Client: My target is an At2g35280-like TPR domain-containing protein from Brassiceae, or possibly one domain of it: MEFLTKHKRLREECLKHGNLEGHYIEGILQFFVEKDKNKGFFDLRQAAIGGYRDGWYLSGLLMLALERFYKGEKYLDKLQWKTNLSVSDHCKARVMKTLSTICGIMNAGYYTAMVNLECLTKCDQKNSSNHICDACYYYKQLKEFVVFAMNQYN

The starting design is a 69-residue minibinder: DDERRRRYRRRLKREAREYLREVKPALEAALKDARNSGDDDDDDEIEELREAIIYARLLLAVLEDQDDD

Predicted starting complex, target first:
């Protein structure tokens, strides 16, 4: 099909030129649409290493959602959120806006990961809507993602 | 370098929009044909067209965020 040939050329040209957005988009497609987590993380990491901050945020978030808590936390720490939440908050907004263009991203494992991370989070105020601290930051990011993913079915 | 990157992004946005306009009717036509023929080969074409639409939408979403300052 002529249209499919044009599509493949556009994707390949985007990746060939080292376009960080292209790697980020390819990572999203591989992870959520093709269901290939390894290829997805590879492309997200390529974007992140190249300086695309949304790549670190989404990779970290998905590591948490797969119960790889330590690795997810390390990836999110690349955004230096302890010093200033603004960078990670902007990444969160962009990531959620981007993911809103695709349906059906929810997985039962993400809910399980959220419950397990809540249990590991030692903060008395972790479920307060206006509270965020160093102890609950990671849980709050994962919780927001899981709520977002569940709401796409509404 | 910054200007070259901006021109490249504008080109990608334009191409993604044009592509989306072309591929959506193609998907609709393929779905209609599949209902009429029952041919299993149409299922693979339909899935490739759906993935192409998802890709174009993601590309526009990502690039529009950069334009909003």
């Amino acid at each position: 099909m002529e249209f499919l040939t044009k599509h493949k050329r556009l994707r390949e040209e985007c990746l060939k030129h080292g376009n960080l957005e292209g790697h980020y988009i390819e990572g999203i497609l591989q992870f959520f649409v093709e269901k290939d987590k390894n290829k997805g993380f590879f492309d997200l990491r390529q974007a992140a290493i190249g300086g695309y901050r949304d790549g670190w945020y989404l990779s970290g978030l998905l590591m948490l959602a797969l119960e790889r808590f330590y690795k997810g936390e390390k990836y999110l720490d690349k955004l230096q959120w302890k010093t200033n939440l603004s960078v990670s908050d902007h990444c969160k907004a962009r990531v959620m806006k981007t993911l809103s263009t695709i349906c059906g991203i929810m997985n039962a494992g993400y809910y399980t990961a959220m419950v397990n991370l809540e249990c590991l989070t030692k903060c008395d105020q972790k479920n307060s809507s206006n509270h965020i601290c160093d102890a609950c930051y990671y849980y709050k990011q994962l919780k927001e993602f899981v709520v977002f993913a569940m709401n796409q079915y509404n | 370098d910054d200007e070259r990157r901006r021109r490249y992004r504008r080109r990608l946005k334009r191409e993604a929009r044009e592509y989306l306009r072309e591929v959506k009717p193609a998907l609709e036509a393929a779905l209609k044909d599949a209902r009429n023929s029952g041919d299993d080969d149409d299922d693979d074409e339909i899935e490739e067209l759906r993935e192409a639409i998802i890709y174009a939408r993601l590309l526009l979403a990502v690039l529009e965020d950069q334009d909003d300052d």

How does it sit on the target?

Consultant: The structures are models, and every effect on binding is predicted from them, not measured. The binder uses two helices. On the second, Tyr55, Leu58, Leu59 and Val62 cover a nonpolar target patch that includes Leu10, Ile25, Ile28 and Leu29. On the first, Tyr19 lies against the target's Phe3, Lys6 and His7. Salt bridges reach target Lys6, Glu13, Glu21 and Lys97.

Client: Binder Glu51, on the second helix, touches target Val33 and sits near the like-charged Glu34. What does E51R do?

Consultant: It performs about the same in silico, so it is not kept. Arginine retains the Val33 contact and forms a salt bridge with Glu34, but relieving the charge conflict this way brings no clear benefit.

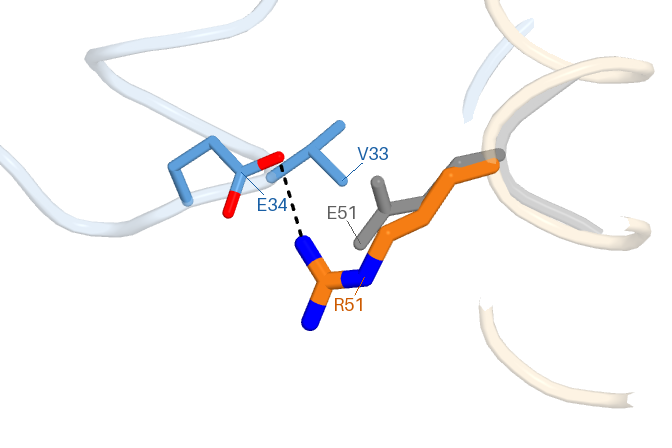
E51R beside target Val33 and Glu34, with the old side chain gray, the new one orange and target residues blue. Throughout, dashed lines are the polar contacts of just the one model drawn; a bond that most other predictions lack is treated as absent in the text.

Client: Binder Ala52 rests against target His7. How about A52T?

Consultant: This candidate underperforms the start in silico. It has no reliable pose, so crowding by the branched threonine is only a guess.

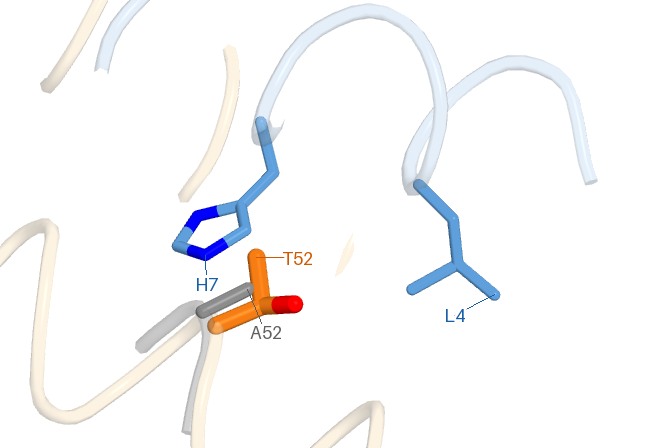
A52T with target Leu4 and His7.

Client: And E51D, shortening the acid beside target Val33 and Glu34?

Consultant: It underperforms too, and its placement is uncertain. Aspartate keeps the negative charge while offering less carbon for packing, which may be the cost.

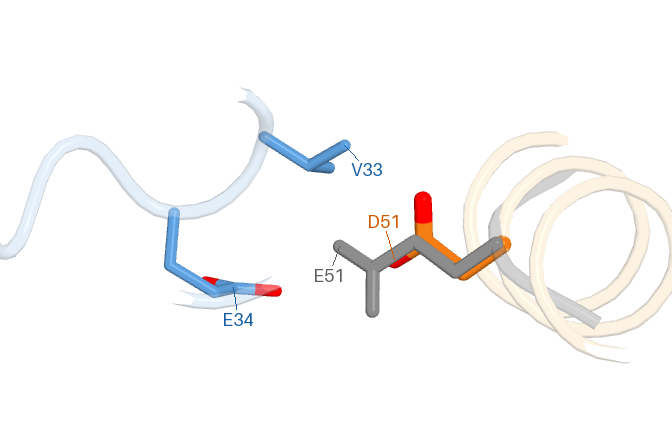
E51D with target Val33 and Glu34.

Client: Binder Val62 meets target Glu21, Tyr24 and Ile25. What happens with V62Y?

Consultant: The start outperforms it in silico. No dependable pose emerges; perhaps the ring is too large for the space valine fills.

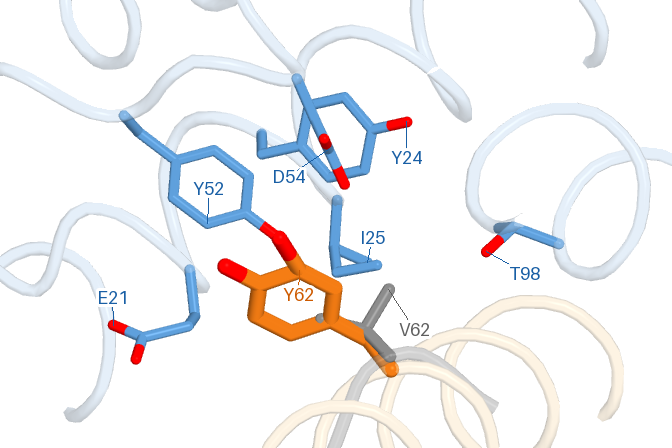
V62Y among target Glu21, Tyr24, Ile25, Tyr52, Asp54 and Thr98.

Client: What about L59M, where the binder's leucine touches target Leu10 and Ile25?

Consultant: It comes out level, and leucine stays. Methionine reaches the same two residues, as might be expected of a nonpolar side chain of similar size.

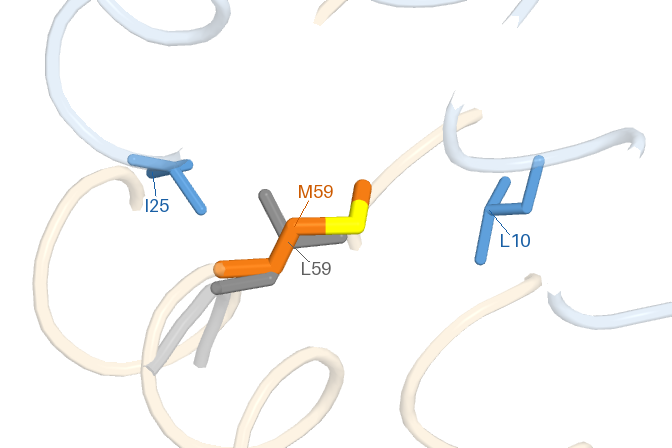
L59M with target Leu10 and Ile25.

Client: Binder Leu58 lies against target Ile25, Ile28, Leu29 and Ile102. How does L58A fare?

Consultant: It underperforms in silico and cannot be placed with confidence. A lone methyl group probably covers too little of that hydrophobic patch.

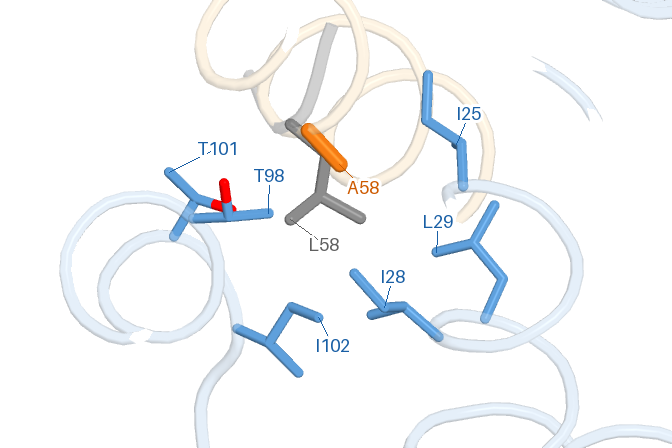
L58A with target residues including Ile25, Ile28, Leu29 and Ile102.

Client: Binder Leu63, late in the second helix, touches target Glu21. What does L63F give?

Consultant: It outperforms the start by a wide margin in silico and becomes the best design so far. The ring still lies against Glu21. On the binder's first helix, Tyr8 and Tyr19 gain hydrogen bonds to target Glu13 and His7, while Glu22 loses its contacts with target Phe3 and Lys6. The larger side chain may fill this edge better and shift how the helices sit.

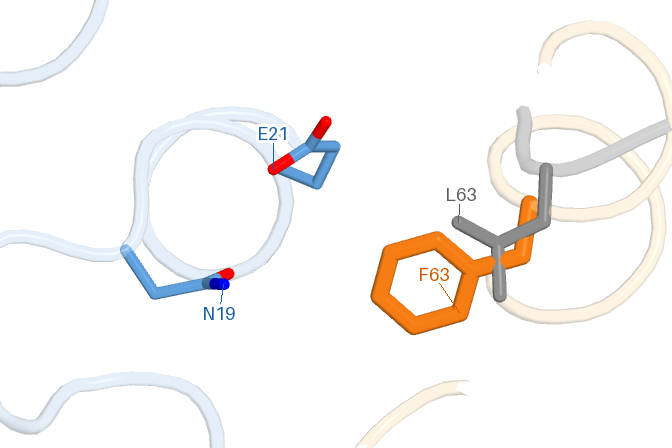
L63F with target Asn19 and Glu21.

Client: In that design, binder Leu49 touches target Leu4. What about L49V?

Consultant: It underperforms the best design so far. Valine touches target Phe3 instead, and several first-helix contacts rearrange. Leucine's longer reach may be what suits this spot.

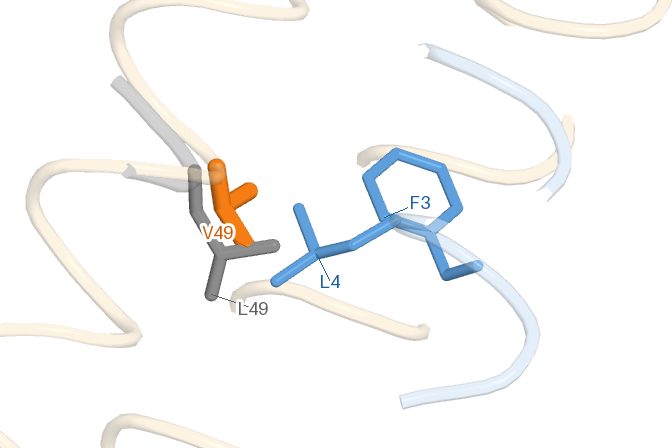
L49V with target Phe3 and Leu4.

Client: Binder Glu51 now forms a salt bridge with target Arg11 and touches Leu29 and Glu34. How does E51W do?

Consultant: It underperforms badly in silico. Tryptophan spreads across target His7, Arg11, Leu29, Val33 and Glu34, hydrogen-bonding to the last. The salt bridge is gone, and the bulk may disturb the surrounding fit. Touching more residues need not make a better interface.

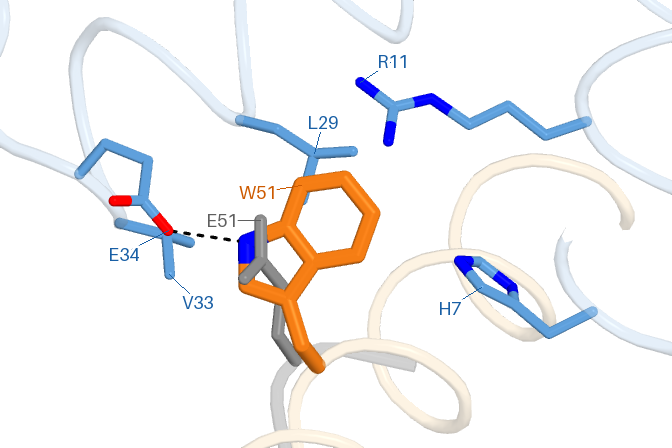
E51W with target His7, Arg11, Leu29, Val33 and Glu34.

Client: What if the alanine against target His7 becomes serine, A52S?

Consultant: The prediction hardly moves, so alanine stays. Serine keeps the His7 contact and is presumably small enough to fit.

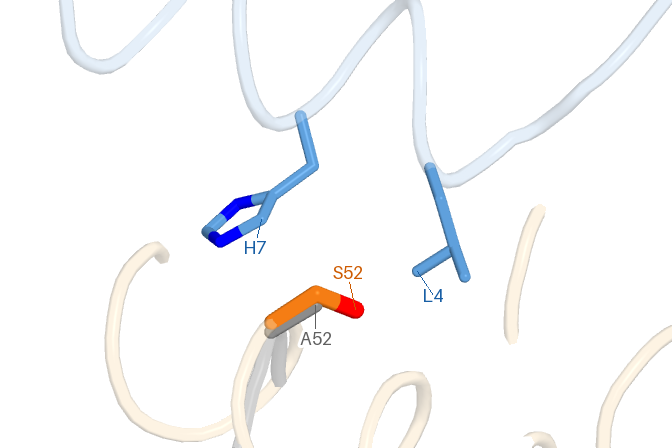
A52S with target Leu4 and His7.

Client: On the first helix, binder Leu27 touches target Phe3 and Leu4. What comes of L27F?

Consultant: This candidate outperforms the best design so far in silico, and the mutation is carried forward with L63F. Phe27 itself makes no consistent contact with the target, though binder Tyr19 regains contacts with target Phe3 and Lys6. The effect may be indirect; the contacts alone do not explain it.

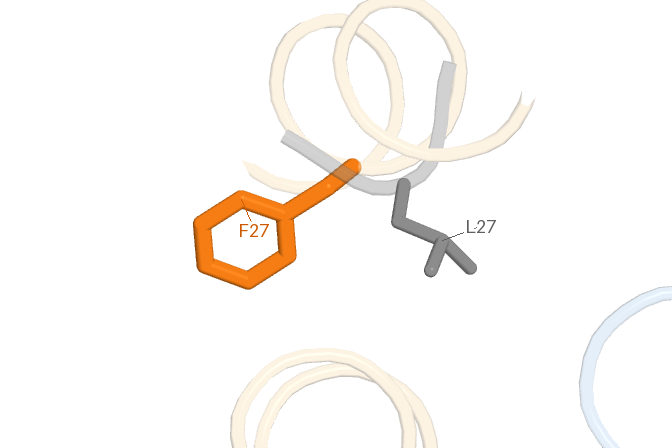
L27F, with the old binder laid onto the new pose and no target residue near enough to draw.

Client: Binder Glu51 still pairs with target Arg11 and touches Leu29, close to Glu34. What about E51Q?

Consultant: In silico, it underperforms. Glutamine touches target Val33 and hydrogen-bonds to Glu34, which apparently does not make up for leaving Arg11 and Leu29.

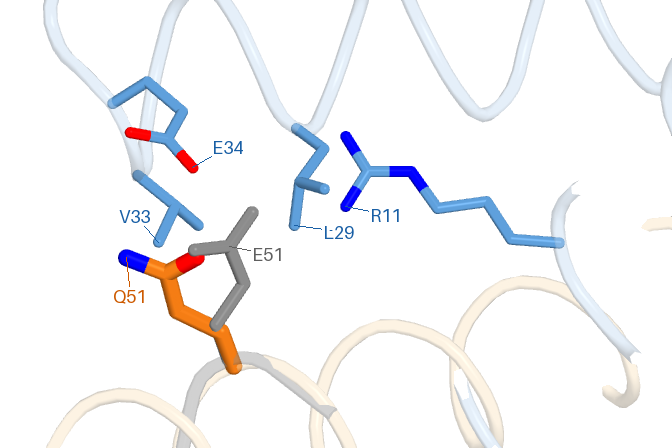
E51Q with target Arg11, Leu29, Val33 and Glu34.

Client: Binder Glu15, on the first helix, only grazes target Leu10. And E15N?

Consultant: It makes no real difference and is not kept. Asparagine is just as marginal a neighbor to Leu10, suggesting that little rests on this contact.

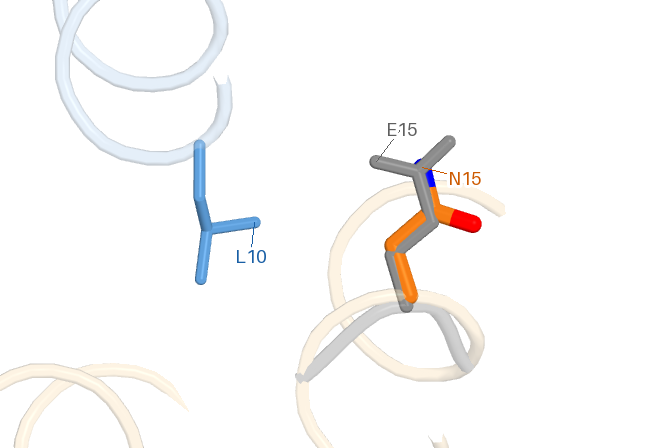
E15N with target Leu10.

Client: How does A52N fare, replacing the alanine against target His7?

Consultant: It underperforms by a large margin in silico. Asparagine adds a hydrogen bond to His7, but binder Leu49 loses touch with target Leu4. Together with threonine and serine, this suggests room for only a very small side chain.

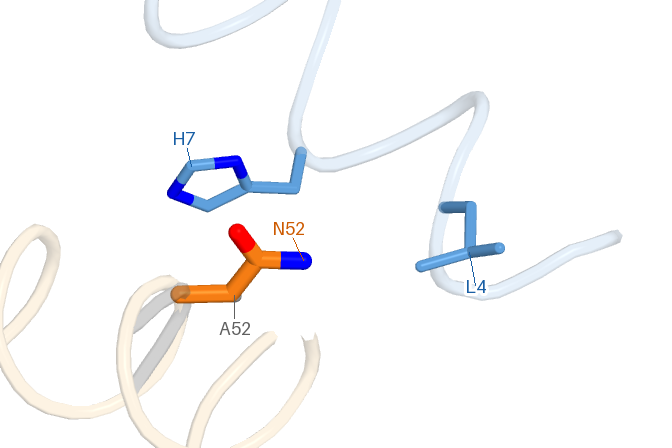
A52N with target Leu4 and His7.

Client: Binder Leu59 now touches target Leu10, Cys14 and Ile25. What does L59K do?

Consultant: The best design so far greatly outperforms it in silico. There is no trustworthy pose, but burying a charge among those nonpolar residues would probably be costly.

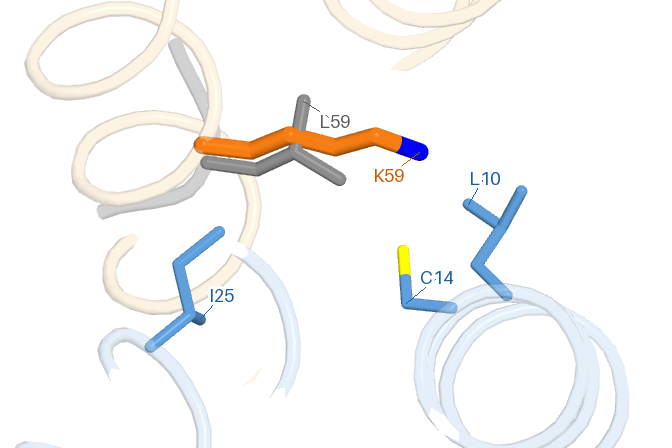
L59K with target Leu10, Cys14 and Ile25.

Client: Binder Tyr8 leans on target His17. What about Y8F?

Consultant: It is roughly a tie, and tyrosine stays. The ring still meets His17, so the hydroxyl seems dispensable in this design.

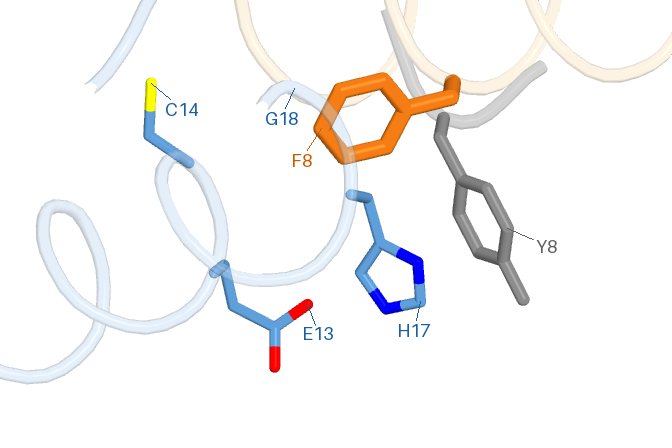
Y8F with target Glu13, Cys14, His17 and Gly18.

Client: And L59A, at the leucine facing target Leu10, Cys14 and Ile25?

Consultant: It underperforms heavily in silico. Alanine only brushes Ile25. With methionine tolerated and lysine disfavored, the position appears to need both bulk and nonpolar character.

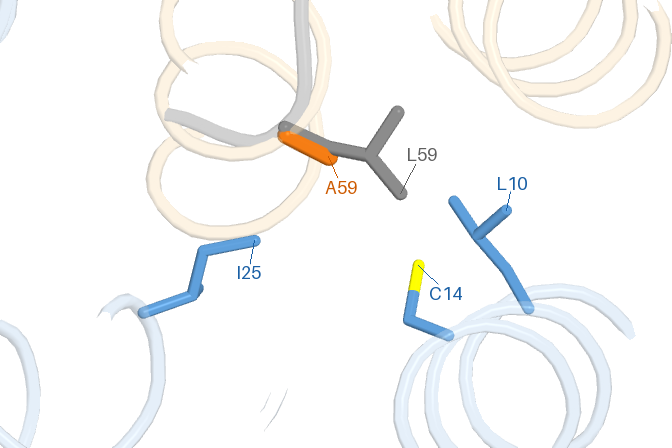
L59A with target Leu10, Cys14 and Ile25.

Client: What happens with E51V, replacing the glutamate that pairs with target Arg11, touches Leu29 and lies near Glu34?

Consultant: It outperforms the best design so far in silico and is kept. Valine holds the Leu29 contact without the salt bridge, and the binder's own Arg11 also loses its bridge to target Glu13. Compact nonpolar packing with no repulsion from Glu34 may outweigh those losses. Removing the negative charge seems insufficient alone, since arginine, glutamine and tryptophan do that too.

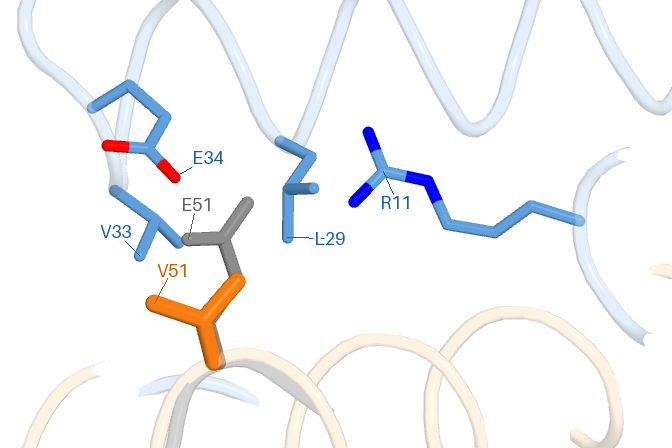
E51V with target Arg11, Leu29, Val33 and Glu34.

Client: Which design is best overall?

Consultant: L27F+E51V+L63F, which far outperforms the start in silico and has a confidently predicted interface. Its sequence is: DDERRRRYRRRLKREAREYLREVKPAFEAALKDARNSGDDDDDDEIEELRVAIIYARLLLAVFEDQDDD

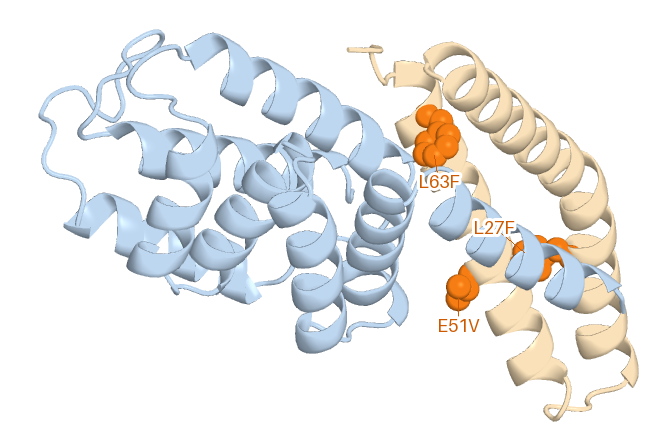
The final complex, with the target pale blue, the binder pale orange and side chains that differ from the start as orange spheres.

Client: What does this target want from a binder?

Consultant: The predictions favor a hydrophobic face on the binder's second helix: leucine at 58, leucine or methionine at 59, and valine rather than tyrosine at 62, all meeting target Ile25. Binder Tyr19 and Tyr55 also make broad contacts, though no mutation tests them.

Around that core, they favor phenylalanine at binder position 63, which gives the largest single gain and lies against target Cys14 and Glu21 in the final model. They also prefer valine at 51 against target Leu29, alanine or serine at 52 against target His7, leucine at 49 reaching target Leu4, and phenylalanine at 27 for reasons that remain unclear.

They disfavor trimming the binder's leucines at 49, 58 or 59, lysine at 59, threonine or asparagine at 52, and aspartate, glutamine or tryptophan at 51. In these models, a side chain's size and nonpolar fit appear to matter more than an added hydrogen bond or salt bridge.